# Mutating a minibinder against a DUF929 family protein

The target is a DUF929 family protein from Ferrimicrobium sp., and the sequence used may be a single domain of it.

Target sequence: YVGAEFCPYCAAERWAIVGALSKFGTFKGLELMESSSTDVYPNTNTFSFLHASYSSPYLSLVTREIETRTHAPLQTLTTKENDLLQSYDVPPYVPSTQYDGSIPFVDFANKFVIDGASYSPQVLAGLNWQTIAATLSDPTSPVAQSIGGAVNEITATVCVMTHNQPGSVCKTSLIQSLQKKL

Starting binder, 72 residues: MRLKLEELLEALEGLSPAEAVEKALREVQAHKDEMTPEEKEEVIERMREWFDEKFGEQMGIPVEILIEQALR

Backbone model:
Amino acid sequence: YVGAEFCPYCAAERWAIVGALSKFGTFKGLELMESSSTDVYPNTNTFSFLHASYSSPYLSLVTREIETRTHAPLQTLTTKENDLLQSYDVPPYVPSTQYDGSIPFVDFANKFVIDGASYSPQVLAGLNWQTIAATLSDPTSPVAQSIGGAVNEITATVCVMTHNQPGSVCKTSLIQSLQKKL
Amino acid sequence: MRLKLEELLEALEGLSPAEAVEKALREVQAHKDEMTPEEKEEVIERMREWFDEKFGEQMGIPVEILIEQALR
């Protein structure tokens, strides 16, 4: 994962990444934050990966937040991570963006990529984290439909990487169906 | 703290998942300054167990992450 703390699209995607990867392992030290106040989707409430850790018997997670909420430099990509962005955050691996190496960007073991947010941060607009968390548990809400859809897509992608391990997560009819569309 | 936790869990019975999350977050956050770190860990684990038993697959974000945030 490569993103930035200012970016509301990264903020939206982090909800889905946390939901999906929590099925395969454990996050520790997740903190709350808001995206930039000066964006088209300002102050998007989300988790921060900056001081968090993730452990799993099935996969490892590497996160980079390249800029702060106010566009100051934060974390630096390694040469290898930069090469991944230059190689895979472009067509044909992403549909259209040649302009700026779009973020958020997620590489899945060099087999799959996600470029940009899996859902619009507009569904989170004006909601604090407590409201998002509660509304997320209502399957009819736009929040749950958007984040839940993204969680299922990421889960299906991870299941391809893990050869459907664990079976309790990966071998459901929904996840198997989503894998066929990858 | 234990008596309040079991009373809270009883009060969550019959609520929808969204109502249960909202009430649980509100109540634990209101009492966070009254708890030792060990009591906070017990609340997190007990809430995780209770929500897994009652709602299972309906939870998009593991409730222990949410309760941990409310207790900060």

The site joins two helical stretches of the target, one carrying W15, V18 and S22 and the other running from W129 to S137, with nearby strand and loop residues L30, E31, L32 and F47. The binder meets it with helix 2, helix 4 and the loop leading into helix 4.

All structures and outcomes here are computed, not measured, with binding effects judged from the interfaces of predicted complexes. Each round mutates the baseline, the best design so far, and is compared with it. Mutations are always in the binder.

Round 1. A18->L and Q69->F rank worse. In the baseline, A18 in helix 2 rests on target S137 and D138, while Q69 in helix 4 hydrogen-bonds to the target's L30 backbone and lies against L32 and W129. A phenylalanine side chain cannot make that bond, but the mutant has no reliable placement, so the cause is uncertain.

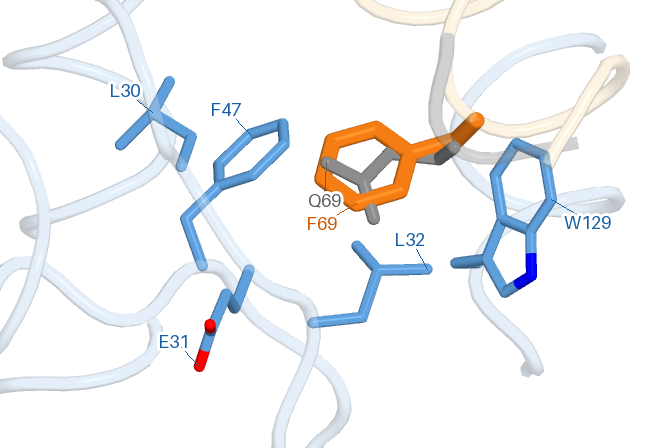
Q69->F beside target L30, E31, L32, F47 and W129, with the old side chain gray, the new one orange and target residues blue. Throughout, dashed lines are the polar contacts of just the one model drawn; the text counts only contacts that most of the models share.

Round 2. With I61->L and Q69->Y, the predicted effect is negative. Loop residue I61 normally sits among target W15, V18 and L136. Leucine's different branching may suit this hydrophobic patch less well, or tyrosine may crowd position 69; the modelled complex is too uncertain to tell.

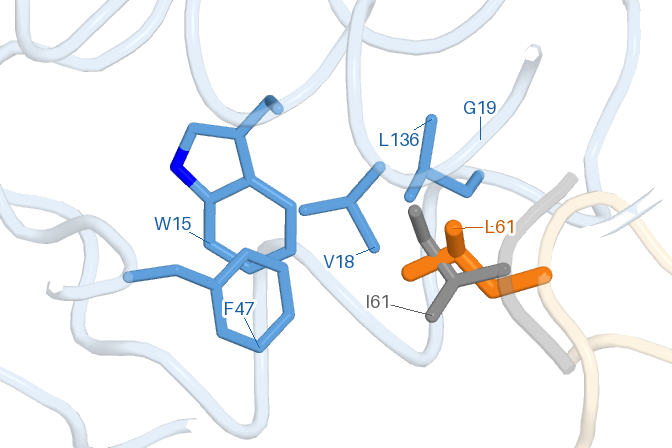
I61->L among target W15, V18, G19, F47 and L136.

Round 3. P17->E and A70->F give a design predicted to bind worse. P17 in helix 2 only grazes target S137, and A70 in helix 4 lies against target W129. No dependable arrangement emerges for the mutant, although a ring might plausibly lack room where a methyl group fits.

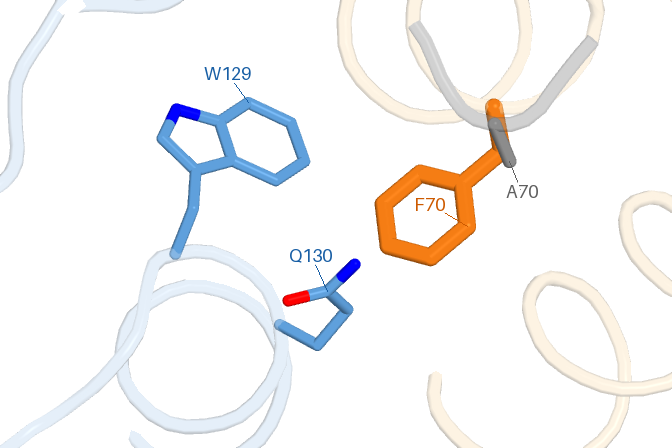
A70->F near target W129 and Q130.

Round 4. After L66->V and Q69->R, the modelled interaction gets weaker. L66 in helix 4 covers target W129 and A133. Valine is shorter and less suited to a helix, and arginine brings charge to a largely nonpolar spot. Either could hurt, but the new contacts cannot be established.

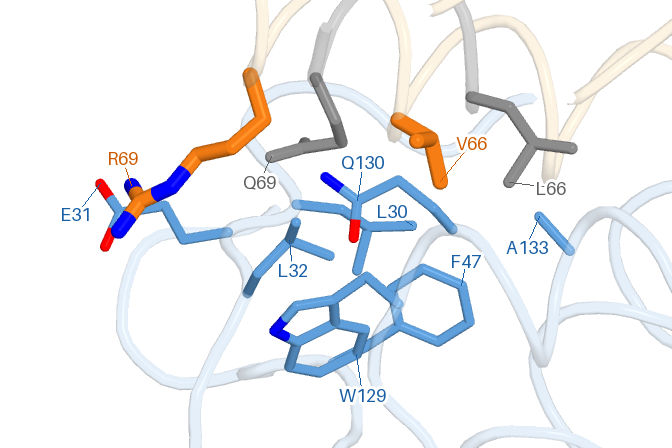
Q69->R and L66->V with target L30, E31, L32, W129 and A133.

Round 5. V21->T and Q69->A rank better. T21 in helix 2 keeps valine's contact with target A134. A69 gives up the backbone hydrogen bond and nestles against target L30, F47 and W129. Binder G60 and E68 gain hydrogen bonds to target S137 and G29 respectively, and I61 reaches target G19, while the binder's A18 and I65 ease off target S137 and L30. The smaller residue at 69 may let the binder settle differently, though neither mutation is tested alone. Both enter the baseline.

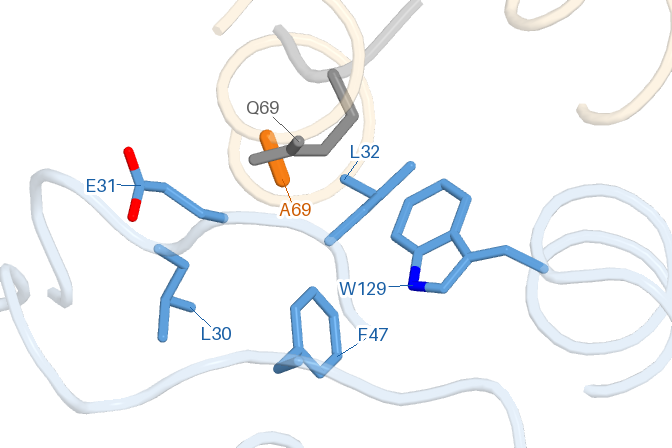
Q69->A beside target L30, L32, F47 and W129.

Round 6. A18->T and G60->L leave the ranking about the same. T18 hydrogen-bonds to the backbone of target A134. In the loop, L60 trades glycine's backbone bond to target S137 for packing against L136 and G148. Gains and losses may cancel, and the baseline stays.

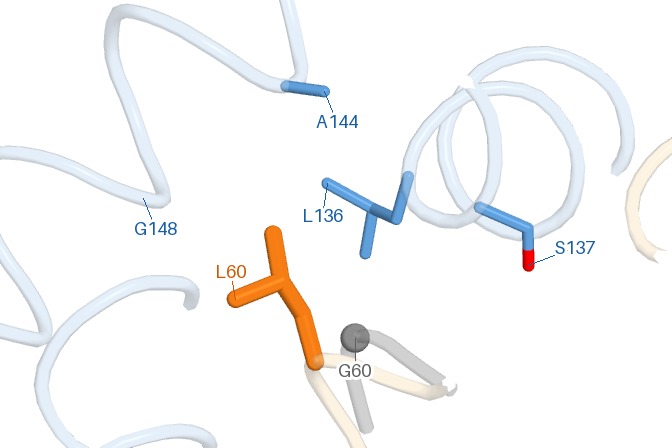
G60->L near target L136, S137, A144 and G148.

Round 7. For S16->T and E22->L, the predicted effect is positive. Loop position 16 makes no lasting target contact in either form. In helix 2, E22 touches target A134, whereas L22 spans both Q130 and A134, suggesting that a nonpolar side chain suits this surface. Binder I65 also picks up target F27, while A69 leaves target L30. Leucine is the likelier contributor, but it is not isolated, and both mutations are carried forward.

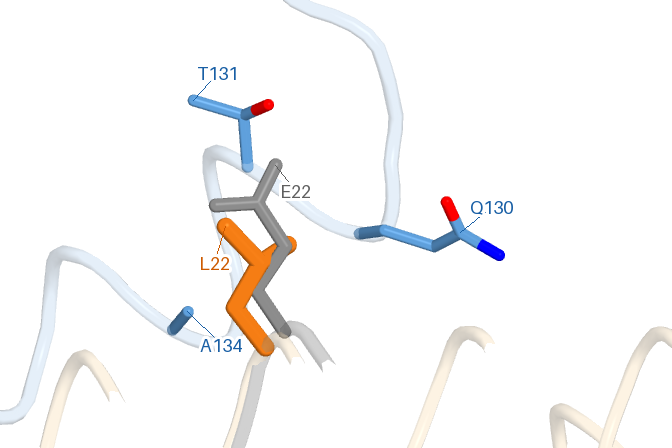
E22->L beside target Q130, T131 and A134.

Round 8. Q29->V and R72->K are predicted to bind about as well as the baseline. V29 in helix 2 loses the hydrogen bond to target Q130. Terminal K72 lies against target G29 and E31 but lacks arginine's salt bridge to E31. These polar links appear dispensable here, perhaps because water competes for them. Neither mutation is kept.

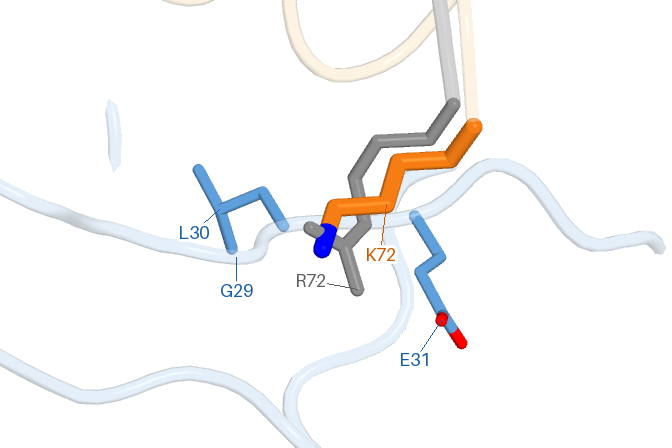
R72->K with target G29, L30 and E31.

Round 9. P17->Q and P62->Q rank far worse. Baseline P62 in the loop rests on target S22, while P17 hardly meets the target. The mutant cannot be placed with confidence. Because proline restricts the backbone, these residues may help shape the binding surface beyond what their contacts suggest.

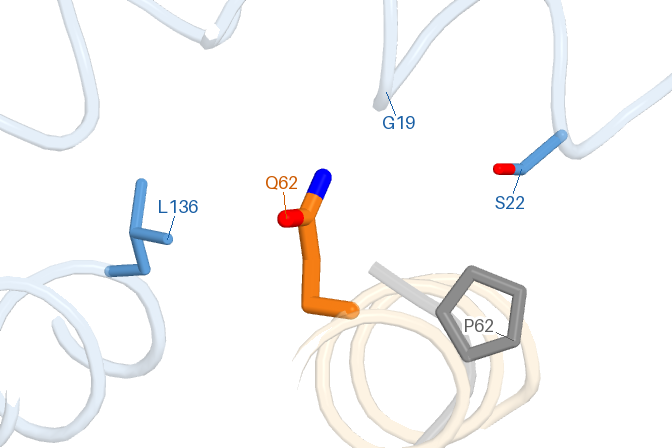
P62->Q near target G19, S22 and L136.

Round 10. With R26->K and A69->H, the modelled interaction gets weaker. Position 26 in helix 2 has no consistent target contact before or after. H69 restores the hydrogen bond to the target's L30 backbone and touches E31, L32 and W129, but gives up F47. Binder E68 loses its bond to target G29, and I61 leaves target G19. A regained hydrogen bond may not repay the disturbance to its neighbours.

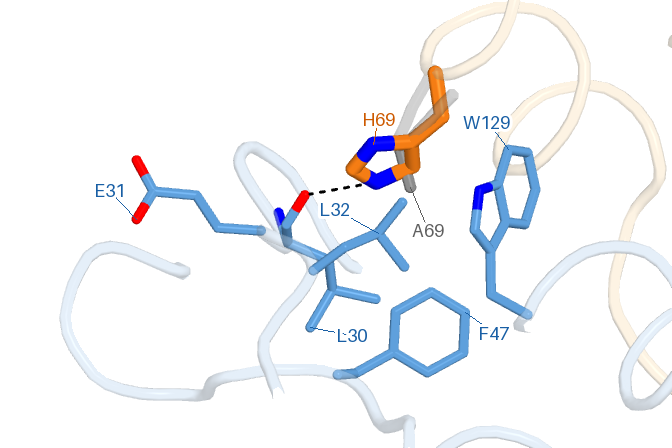
A69->H beside target L30, E31, L32, F47 and W129.

Round 11. E68->F and A69->L have a roughly neutral predicted effect. L69 retains target F47 and W129 and adds E31 and L32, so this position can apparently hold more than alanine. Next door, F68 loses the bond to the target's G29 backbone and only brushes L30. That loss may offset the extra packing, and the baseline is unchanged.

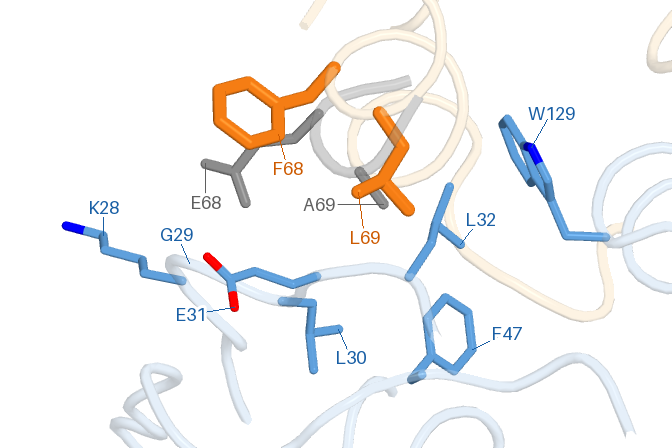
A69->L and E68->F with target G29, L30, E31, L32, F47 and W129.

Round 12. A18->E and T21->V yield a design predicted to bind worse. E18 gains a hydrogen bond to target T135 but puts its negative charge close to D138, where alanine had simply packed. V21 still touches target A134, while binder G60 loses its bond to target S137. Charge repulsion is a plausible cause, though the return to valine may contribute.

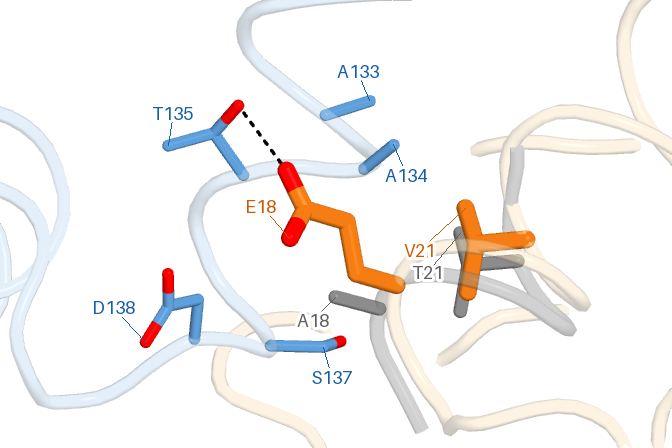
A18->E and T21->V near target A134, T135, S137 and D138.

Round 13. For A18->T and G60->A, the predicted effect is strongly negative. T18 only skims target A134, and A60 loses the bond to target S137 without gaining any packing. The binder shifts, and its L22, L25 and Q29 lose their respective contacts with target A134, W129 and Q130. Since T18 is tolerated alongside L60 in round 6, suspicion falls on A60, although that round uses an earlier baseline.

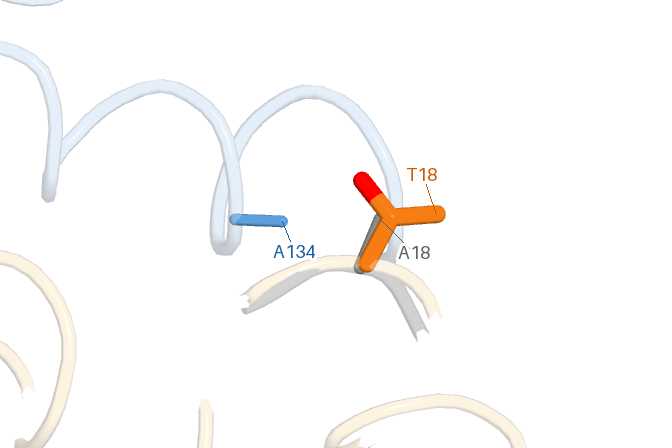
A18->T beside target A134, with the old binder laid onto the new pose.

Round 14. P17->H and L25->F rank far worse. L25 in helix 2 normally fits against target W129 and Q130. A rigid ring may overfill that space, or losing P17 may disturb the helix. With no trustworthy model of the new complex, both remain guesses.

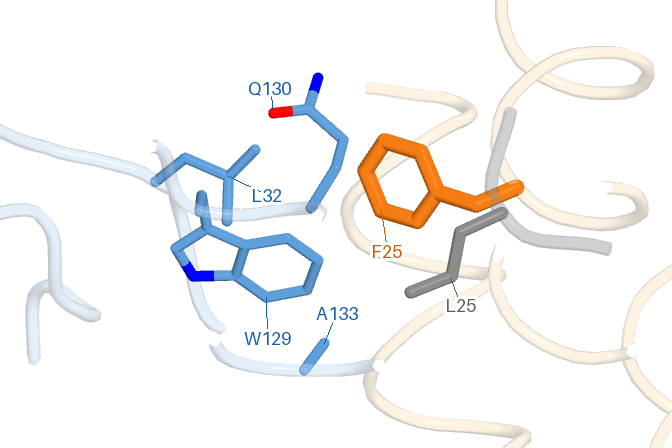
L25->F near target L32, W129, Q130 and A133.

Round 15. After A18->G and L22->V, the modelled interaction gets much weaker. In the baseline, A18 meets target D138, and L22 covers target Q130 and A134. The mutant's position is unresolved, but both mutations trim side chains and lower helix propensity, which could loosen helix 2.

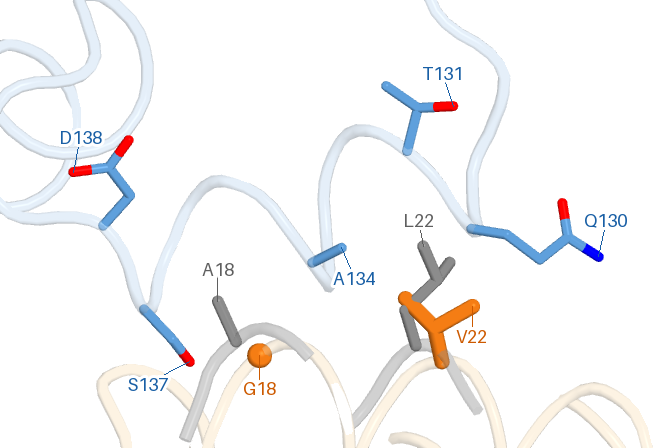
L22->V and A18->G with target Q130, A134, S137 and D138.

Round 16. G60->E and I65->V are predicted to bind better. E60 exchanges the backbone bond to target S137 for packing on L136 and V151, presumably through the nonpolar part of its side chain. V65 in helix 4 leaves target F27 and makes only glancing contacts. Binder E68 gains a salt bridge to target K28, and A69 swaps target W129 for L30. The benefit could come from either mutation, and both join the baseline.

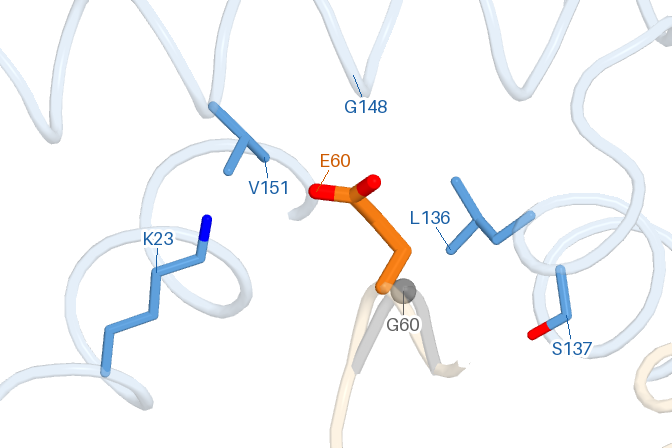
G60->E near target K23, L136, S137, G148 and V151.

Round 17. M47->L and E60->L rank about level with the baseline. Position 47 in helix 3 has no stable target contact with either residue. L60 keeps target L136 and V151 and adds I147 and G148, which suggests that reaching this patch matters more than carrying a charge. Neither mutation is adopted.

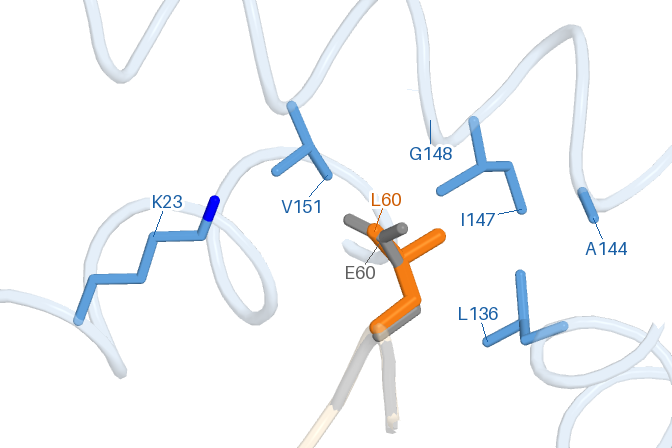
E60->L among target L136, I147, G148 and V151.

The best design is the one from round 16, which ranks far better than the start and has a confidently predicted interface. It carries S16->T, V21->T, E22->L, G60->E, I65->V and Q69->A.

Final binder: MRLKLEELLEALEGLTPAEATLKALREVQAHKDEMTPEEKEEVIERMREWFDEKFGEQMEIPVEVLIEAALR

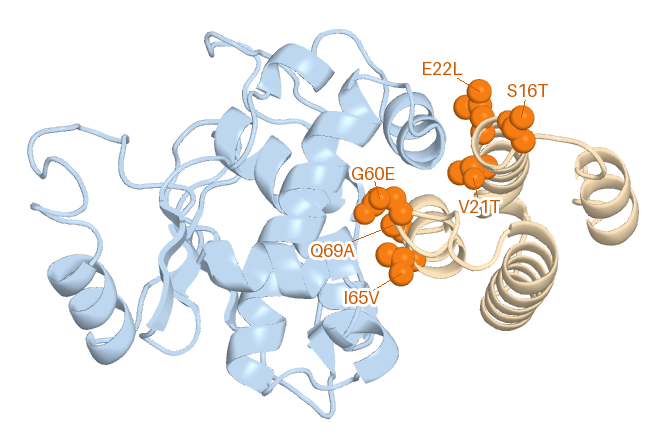
The whole final complex, with the target pale blue, the binder pale orange and side chains that differ from the start as orange spheres.

For this target, the predictions favor a closely fitted nonpolar centre. Binder I61 sits among target W15, V18, G19, F47 and L136, with P62 on target S22, while the binder's L25 and L66 flank target W129. On helix 2, the preferred design has leucine at 22 over target Q130 and A134, threonine at 21 and alanine at 18. Position 60 appears to suit a side chain long enough to reach target L136, either glutamate or leucine. Position 69 does well with alanine against target F47 and seems to tolerate leucine. Around this centre, binder E68 pairs with target K28 and the G29 backbone, whereas the polar links from binder Q29 and R72 look more negotiable.

Because mutations come in pairs, the warnings are inferences. The predictions disfavor designs with aromatic residues at binder positions 25, 69 or 70, arginine at 69, a negative charge at 18 beside target D138, or alanine at 60. They also disfavor those that shorten the binder's L22 or L66, or replace its I61, P17 or P62.